# Edits to a nanobody directed at a ParM/StbA domain protein

Target sequence: MLKIACDDGSTSVKLAWLENEKIVTHISPNSFKEGWNTEILSNNPVFNYLVDDKKYTFDIGSSSVIETTHVSYQYSALNRLAIHHALLTSGLLPQDIELTVTLPVTEFFTEDAQINEKNIQRKKENILKKVNM

Starting nanobody (VHH) sequence: EVQLQASGGGLVQAGGSLRLSCAASRSLLDLREMGWYRQAPGKQRELVASIYRNGYTNYPDSVKGRFAISRDNAENTVYLQMNSLKPEDTAVYYCNTQDLSNNEFWGQGTQVTVSS

Co-folded model of the target and the binder:
């Protein structure tokens, strides 16, 4: 089972894994907007998704991309989508994987500096939900 | 460094077919993605087809169903089969790649001209 480190930060997803004892990395920007790209004159690759009954498309360079810089992003359909998109475009061959993801310190710990098990479970459950193409 | 050599362009009548080739100087298994782009005079360069190392392919709607990208890992070559060609497909076609270190490399263009 391949182990993949996933830094699923607010502006990009950064993946890292080992191939032949060398570190390989992939970076995918969090550039998504609502709706599917069905325009005949599209200049970009078409990555259309259905996530929790909402349509999204990946769109690098658009000024109308969905904002991902708030804390609730960590538990959102869009975070799940960003991770799935990064894996799709990573070049990894189809296989079983073990994915390690992140939470900001303010979400991983309570104000009393205890481990926030509720937030950790919420993150895990979100990531395991379906992303449809 | 990755060197890319594109070939196969030419003049063809509307409704015809053409096959482009892009030979890479390195194993395709060391490359994250190979792609074909095109640029017509006065227009922005646009993606035509891409193929990832995992075999996933992607096309814009303007060519979907008419163009097919494929690869031959033994020959380190990526192909673009272009069918049902239209005059609006006239452009210089470029192949490109991204390696596993996120560096991007471009081949020289090959002219495709579709006459009506």
């Amino acid at each position: 089972m391949l182990k993949i480190a996933c830094d699923d930060g607010s502006t990009s997803v950064k993946l890292a894994w080992l191939e032949n004892e060398k570190i390989v990395t992939h970076i995918s920007p969090n550039s998504f907007k609502e709706g599917w790209n069905t325009e005949i004159l599209s200049n970009n690759p078409v990555f259309n998704y259905l996530v929790d009954d909402k349509k999204y498309t990946f769109d690098i360079g658009s000024s109308s991309v969905i904002e991902t810089t708030h804390v609730s992003y960590q538990y959102s359909a869009l975070n799940r989508l960003a991770i799935h998109h990064a894996l799709l475009t990573s070049g990894l061959l189809p296989q079983d994987i073990e994915l390690t993801v992140t939470l900001p310190v303010t979400e991983f710990f309570t104000e009393d500096a205890q481990i926030n098990e509720k937030n950790i479970q919420r993150k895990k459950e979100n990531i395991l939900k379906k992303v449809n193409m | 460094e990755v060197q890319l050599q594109a070939s196969g362009g030419g003049l063809v009548q509307a409704g015809g077919s053409l096959r482009l080739s892009c030979a890479a100087s390195r194993s395709l298994l060391d490359l994250r993605e190979m792609g074909w782009y095109r640029q017509a005079p006065g227009k922005q360069r646009e993606l035509v087809a891409s193929i990832y190392r995992n075999g996933y392919t992607n096309y814009p709607d303007s060519v979907k169903g008419r163009f097919a990208i494929s690869r031959d890992n033994a020959e380190n070559t990526v192909y673009l089969q272009m069918n049902s060609l239209k005059p609006e497909d006239t452009a210089v076609y470029y192949c490109n790649t991204q390696d596993l270190s996120n560096n991007e490399f471009w081949g020289q263009g090959t002219q495709v001209t579709v006459s009506s």

The target was the plasmid segregation protein ParM/StbA N-terminal domain-containing protein from Enterobacterales, possibly represented here by a single domain. The site comprised a helical segment (Leu87 to Ser90), the following loop (Gly91 to Leu93), strand residues including Trp17, Glu19 and Val24 to His26, a stretch running through Asn43 to Phe47, and Met133. Residues were numbered sequentially along each chain, without an antibody numbering scheme.

All structures and outcomes below were computed, and none was tested by experiment. Each trial was compared with the reference, meaning the best design up to that point, which was initially the starting nanobody.

## CDR2 and the neighbouring CDR1 loop

Trial 1 made the edit Asn54→Asp in the binder's CDR2. Asn54 had formed hydrogen bonds to the backbone of target Leu88 and Leu92 and rested against Leu93. For this variant, the predicted binding affinity declined. It could not be placed on the target with confidence, so its contacts were unknown. Aspartate resembles asparagine in shape but lacks its amide hydrogens, and probably could not donate the same bonds to the backbone.

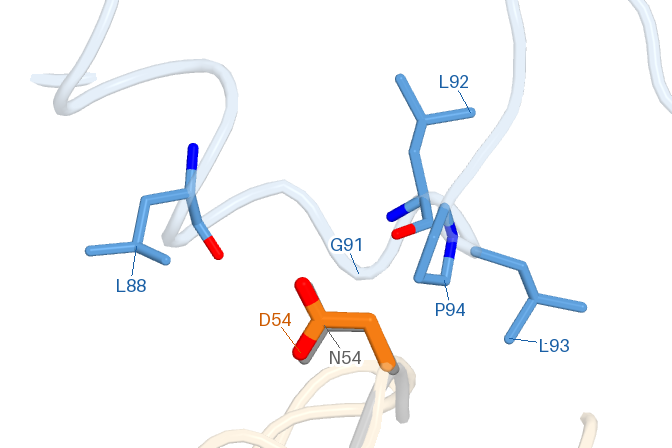
Binder Asn54→Asp laid onto the reference pose near target Leu88 and Gly91 to Pro94, with the old side chain in gray, the new one in orange and target residues in blue. Dashes in these pictures mark polar contacts in a single prediction; the discussion ignores those that don't recur across predictions.

Trial 2 introduced Tyr52→Ile, also in CDR2, where the tyrosine had lain against target Phe47 and Thr89. The edit yielded a binder expected to grip the target less firmly than the reference. No reliable binding arrangement emerged. Isoleucine is hydrophobic, but its short, branched side chain may have been a poor substitute for a flat ring on this surface.

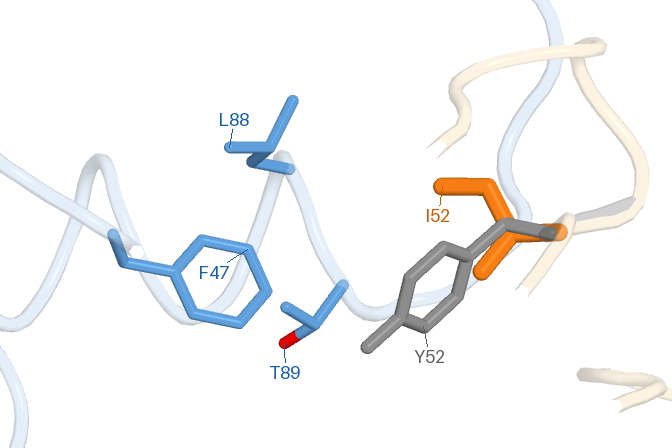
Binder Tyr52→Ile laid onto the reference pose, with target Phe47, Leu88 and Thr89.

Trial 3 tested Leu29→Ser in CDR1, at a residue that had made no lasting contact with the target. The variant was predicted to bind less strongly than the reference, and its position on the target was uncertain. The contacts did not explain this, although the leucine may have helped to hold the loop in shape.

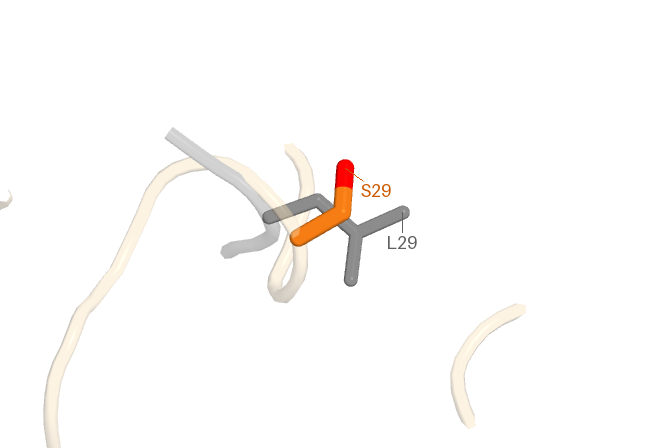
Binder Leu29→Ser, with no target residue near enough to be drawn.

Trial 4 made the edit Tyr52→Trp, again replacing the ring that met target Phe47 and Thr89. The computed affinity fell, and the complex had no well-defined geometry. Together with the isoleucine result, this suggested that neither hydrophobicity nor aromaticity alone was sufficient, and that the size and shape of tyrosine suited the position.

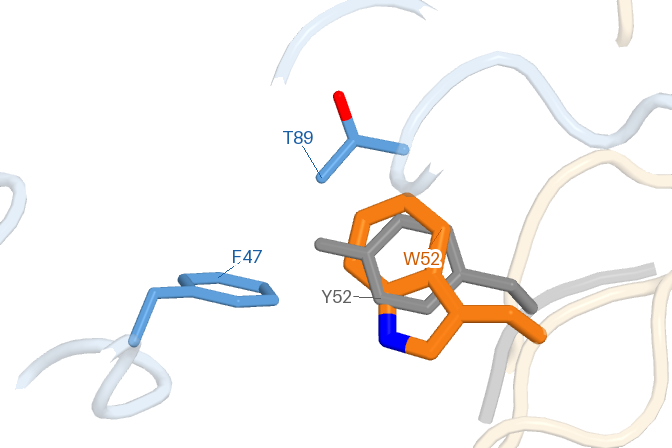
Binder Tyr52→Trp beside target Phe47 and Thr89.

## Contacts around the target helix and its flanking residues

Trial 5 combined Arg53→Met and Tyr59→Asn in CDR2. Arg53 had formed a salt bridge with target Glu19 and lain against Gly91, hydrogen bonding to its backbone, while Tyr59 had only grazed Val46. The pair yielded a binder with a weaker predicted hold than the reference and no dependable placement. Methionine offers length without charge or hydrogen bond donors, making the loss of arginine a plausible cause, though the edits were not separated.

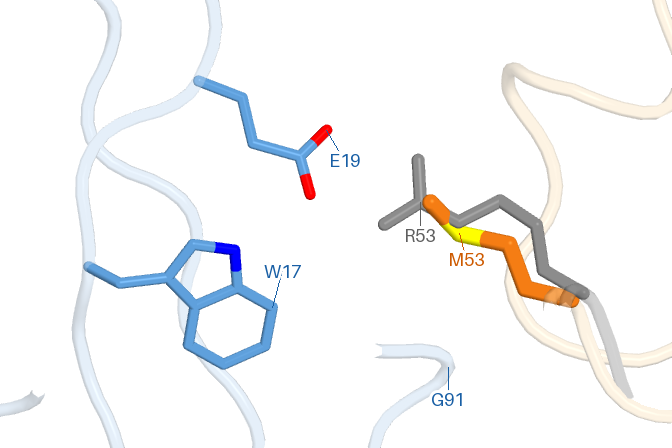
Binder Arg53→Met laid onto the reference pose, with target Trp17, Glu19 and Gly91.

Trial 6 paired Arg32→Glu in CDR1 with Arg53→Ser. Arg32 had hydrogen bonded to the backbone of target Thr25 and Ser90 and contacted His26 and Ser90, while Arg53 had engaged Glu19 and Gly91. Binding was modelled as less strong than that of the reference, and the variant's orientation remained unresolved. Glutamate cannot donate hydrogen bonds to backbone carbonyls, and serine cannot form a salt bridge, so either edit could have contributed.

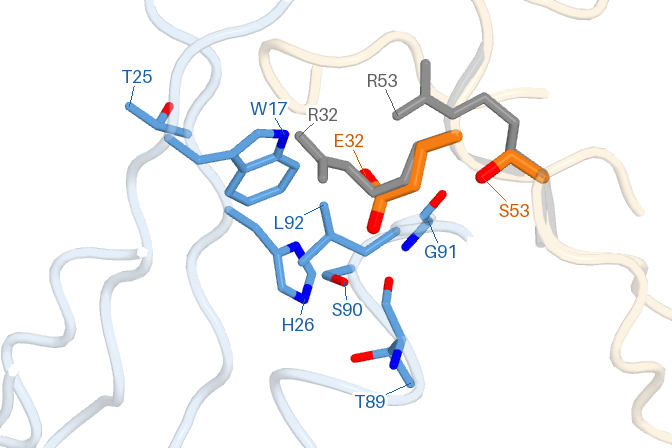
Binder Arg32→Glu and Arg53→Ser laid onto the reference pose, with target Trp17, Thr25, His26 and Thr89 to Leu92.

Trial 7 introduced Tyr56→Gly in CDR2 and Asn102→Ser in CDR3. Tyr56 had covered target Phe47, Leu88 and Met133, whereas Asn102 had only brushed Thr25 and His26. The expected affinity dropped, and no trustworthy complex was obtained. Glycine would leave that hydrophobic patch uncovered and make the loop more flexible, a likely explanation, although an effect of Ser102 could not be excluded.

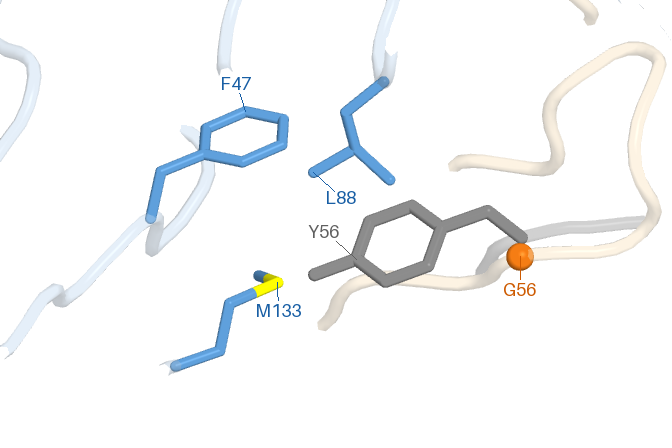
Binder Tyr56→Gly laid onto the reference pose, with target Phe47, Leu88 and Met133.

Trial 8 combined Asn54→Ile with Leu100→Met in CDR3. Asn54 had bonded to the backbone of target Leu88 and Leu92 and touched Leu93, and Leu100 had rested on Val24. The resulting binder was predicted to grip less firmly than the reference and could not be positioned reliably. Like aspartate, isoleucine has no side-chain donor, which was consistent with a need for the amide at position 54. The effect of Met100 alone remained unknown.

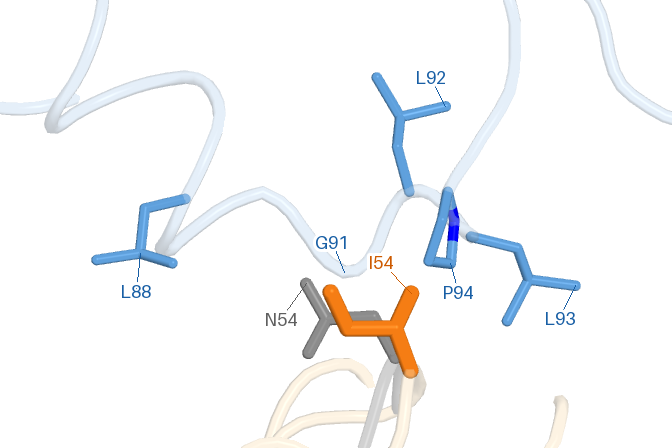
Binder Asn54→Ile laid onto the reference pose, with target Leu88 and Gly91 to Pro94.

Trial 9 made the edits Arg32→Gln and Gln98→Gly. Arg32 had reached target Thr25, His26 and Ser90, while Gln98 in CDR3 had no persistent partner on the target. The variant was expected to bind less strongly than the reference, and its binding mode was unclear. Glutamine can donate hydrogen bonds but, like glutamate, lacks the reach and positive charge of arginine. Glycine might also have loosened CDR3.

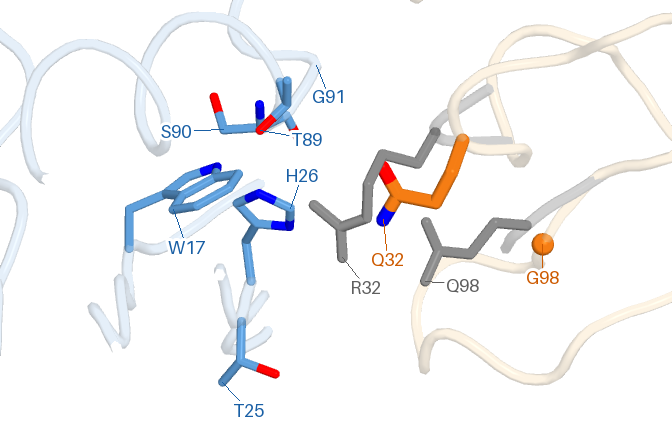
Binder Arg32→Gln and Gln98→Gly laid onto the reference pose, with target Trp17, Thr25, His26 and Thr89 to Gly91.

## CDR3 and CDR2 on either side of the target helix

Trial 10 paired Arg53→Tyr with Leu100→Phe, replacing the binder's partners for target Glu19 and Gly91 and for Val24, respectively. The predicted affinity decreased, with no convincing placement on the target. As with methionine and serine at position 53, the salt bridge was no longer possible. That loss may have masked any effect of Phe100.

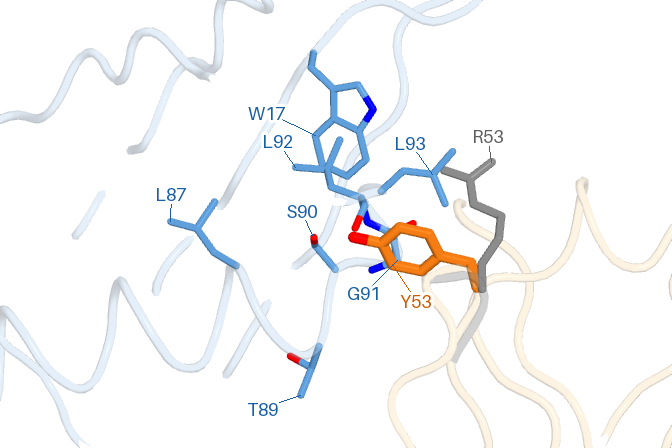
Binder Arg53→Tyr laid onto the reference pose, with target Trp17, Leu87 and Thr89 to Leu93.

Trial 11 tested Leu100→Tyr alone, where the leucine had contacted only target Val24. The edit yielded a binder predicted to grip far more firmly than the reference. Tyr100 retained Val24, extended to Trp17 and Ser90, and hydrogen bonded to the Ser90 backbone. Elsewhere, binder Asn54 gained contact with target Leu92 and a backbone-to-backbone hydrogen bond with Gly91. Binder Arg32 lost its bonds to the Thr25 and Ser90 backbone, and binder Glu46 lost contact with target Asn43. The ring probably filled space between strand and helix that leucine had left open, with the hydroxyl providing a polar anchor. This variant became the reference.

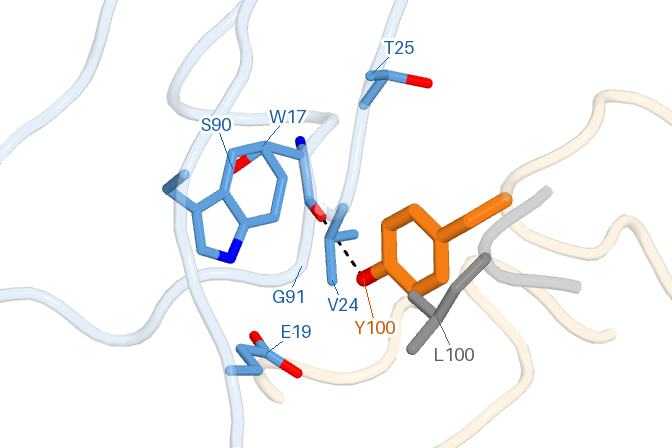
Binder Leu100→Tyr with target Trp17, Glu19, Val24, Thr25, Ser90 and Gly91.

Trial 12 added Glu33→Arg in CDR1 and Asn58→Thr in CDR2. Glu33 had skimmed target Pro45, and Asn58 had contacted Pro45 and Val46 and hydrogen bonded to the Val46 backbone. The variant was modelled as binding more strongly than the reference. Arg33 likewise only skimmed Pro45, while Thr58 gave up the Val46 interactions and sat against Pro45 and Phe47. Binder Arg32 gained a hydrogen bond to the backbone of target Thr89. Threonine's methyl group may have suited the nonpolar rings nearby, but the charge reversal at position 33 could also have mattered. Both edits were carried forward into the new reference.

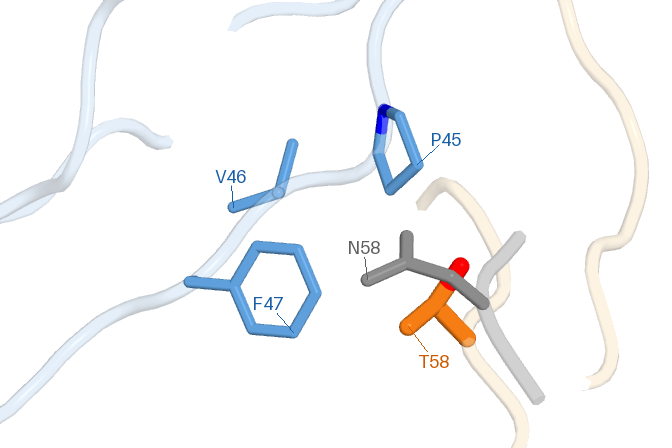
Binder Asn58→Thr with target Pro45, Val46 and Phe47.

## The surfaces at target Phe47 and Val24

Trial 13 combined Tyr52→Leu and Thr58→Trp. Tyr52 had contacted target Phe47 and Thr89, and Thr58 had contacted Pro45 and Phe47. The computed affinity fell sharply, and the variant could not be confidently seated on the target. Both edits altered the fit around Phe47: leucine removed a ring, and tryptophan may have been too bulky for a place occupied by small residues. Their contributions could not be distinguished.

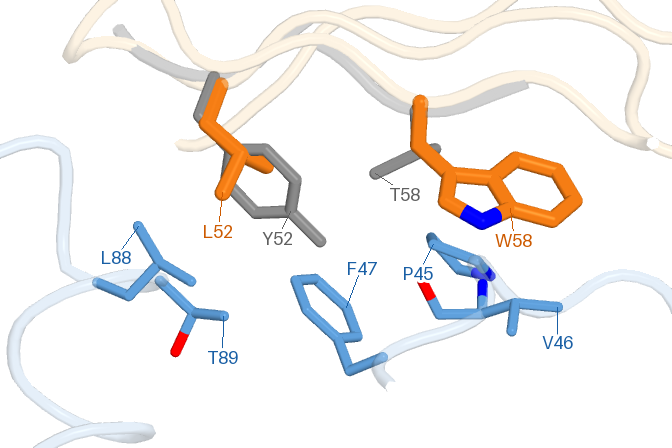
Binder Thr58→Trp and Tyr52→Leu laid onto the reference pose, with target Pro45 to Phe47, Leu88 and Thr89.

Trial 14 made the edit Tyr100→His, replacing the residue that touched target Trp17, Val24 and Ser90 and bonded to the Ser90 backbone. This yielded a binder expected to grip far less firmly than the reference. His100 kept only Val24. Binder Asn54 lost its backbone bond with target Gly91 and its side-on contact with Leu92, and binder Leu47 no longer rested against target Asn43. Histidine, though aromatic and polar, was probably too short to span the gap, as leucine appeared to have been.

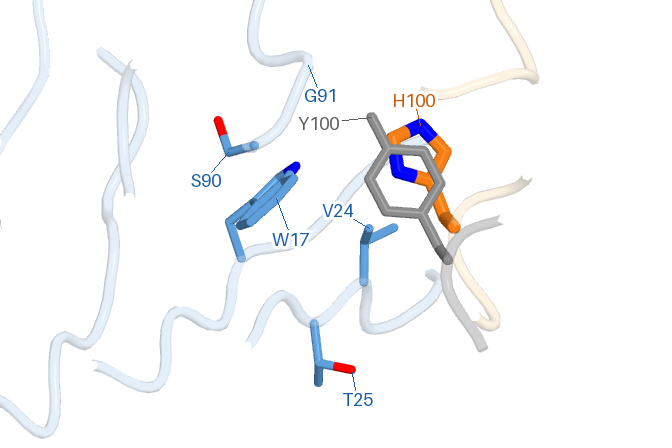
Binder Tyr100→His with target Trp17, Val24, Thr25, Ser90 and Gly91.

Trial 15 paired Tyr52→Leu with Tyr100→Glu, replacing the rings that met target Phe47 and Thr89, and Trp17, Val24 and Ser90, respectively. The variant was predicted to bind far less strongly than the reference, and it adopted a different pose. Leu52 contacted Phe47 and Leu88, while Glu100 found no stable partner. A carboxylate probably suited the largely nonpolar surface near target Glu19 poorly, but the paired edits and altered pose left the cause uncertain.

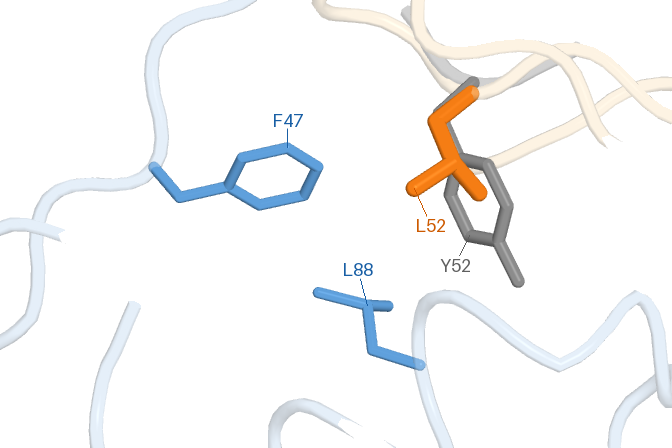
Binder Tyr52→Leu with target Phe47 and Leu88, shown with the reference binder laid onto the new pose.

## The interface as a whole

The best design overall came from trial 12 and carried Glu33→Arg, Asn58→Thr and Leu100→Tyr. Its predicted binding was far better than that of the starting nanobody, and its modelled interface was of moderate confidence.

Final nanobody sequence: EVQLQASGGGLVQAGGSLRLSCAASRSLLDLRRMGWYRQAPGKQRELVASIYRNGYTTYPDSVKGRFAISRDNAENTVYLQMNSLKPEDTAVYYCNTQDYSNNEFWGQGTQVTVSS

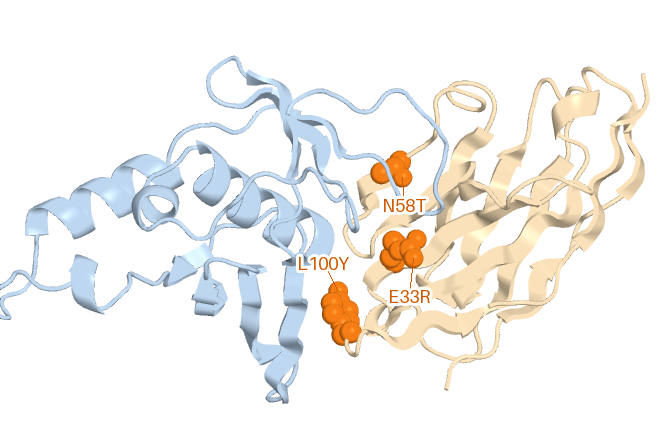
The whole final complex, with the target in pale blue, the binder in pale orange and side chains that differ from the start as orange spheres.

The predictions favored a binder that surrounded the end of the target helix with aromatic rings and hydrogen bonds to the backbone. The clearest preference was for tyrosine at binder position 100, long enough to join target Trp17 and Val24 to Ser90. Single edits also supported Tyr52 against target Phe47 and Thr89, the Asn54 amide at the Leu88 and Leu92 backbone, and Leu29, despite its lack of a steady contact.

Paired edits gave less direct support for binder Arg53 opposite target Glu19, Arg32 near His26 and the helix, Tyr56 over Phe47, Leu88 and Met133, and a compact Thr58 beside Pro45, accompanied by Arg33. Framework Tyr37 and Leu47 met the target loop at Asn43 but were never varied. The predictions argued against shorter or acidic residues in place of Tyr100, aliphatic or larger residues at position 52, loss of the donor at position 54 and, more tentatively, removal of Arg32, Arg53 or Tyr56 and added bulk at position 58.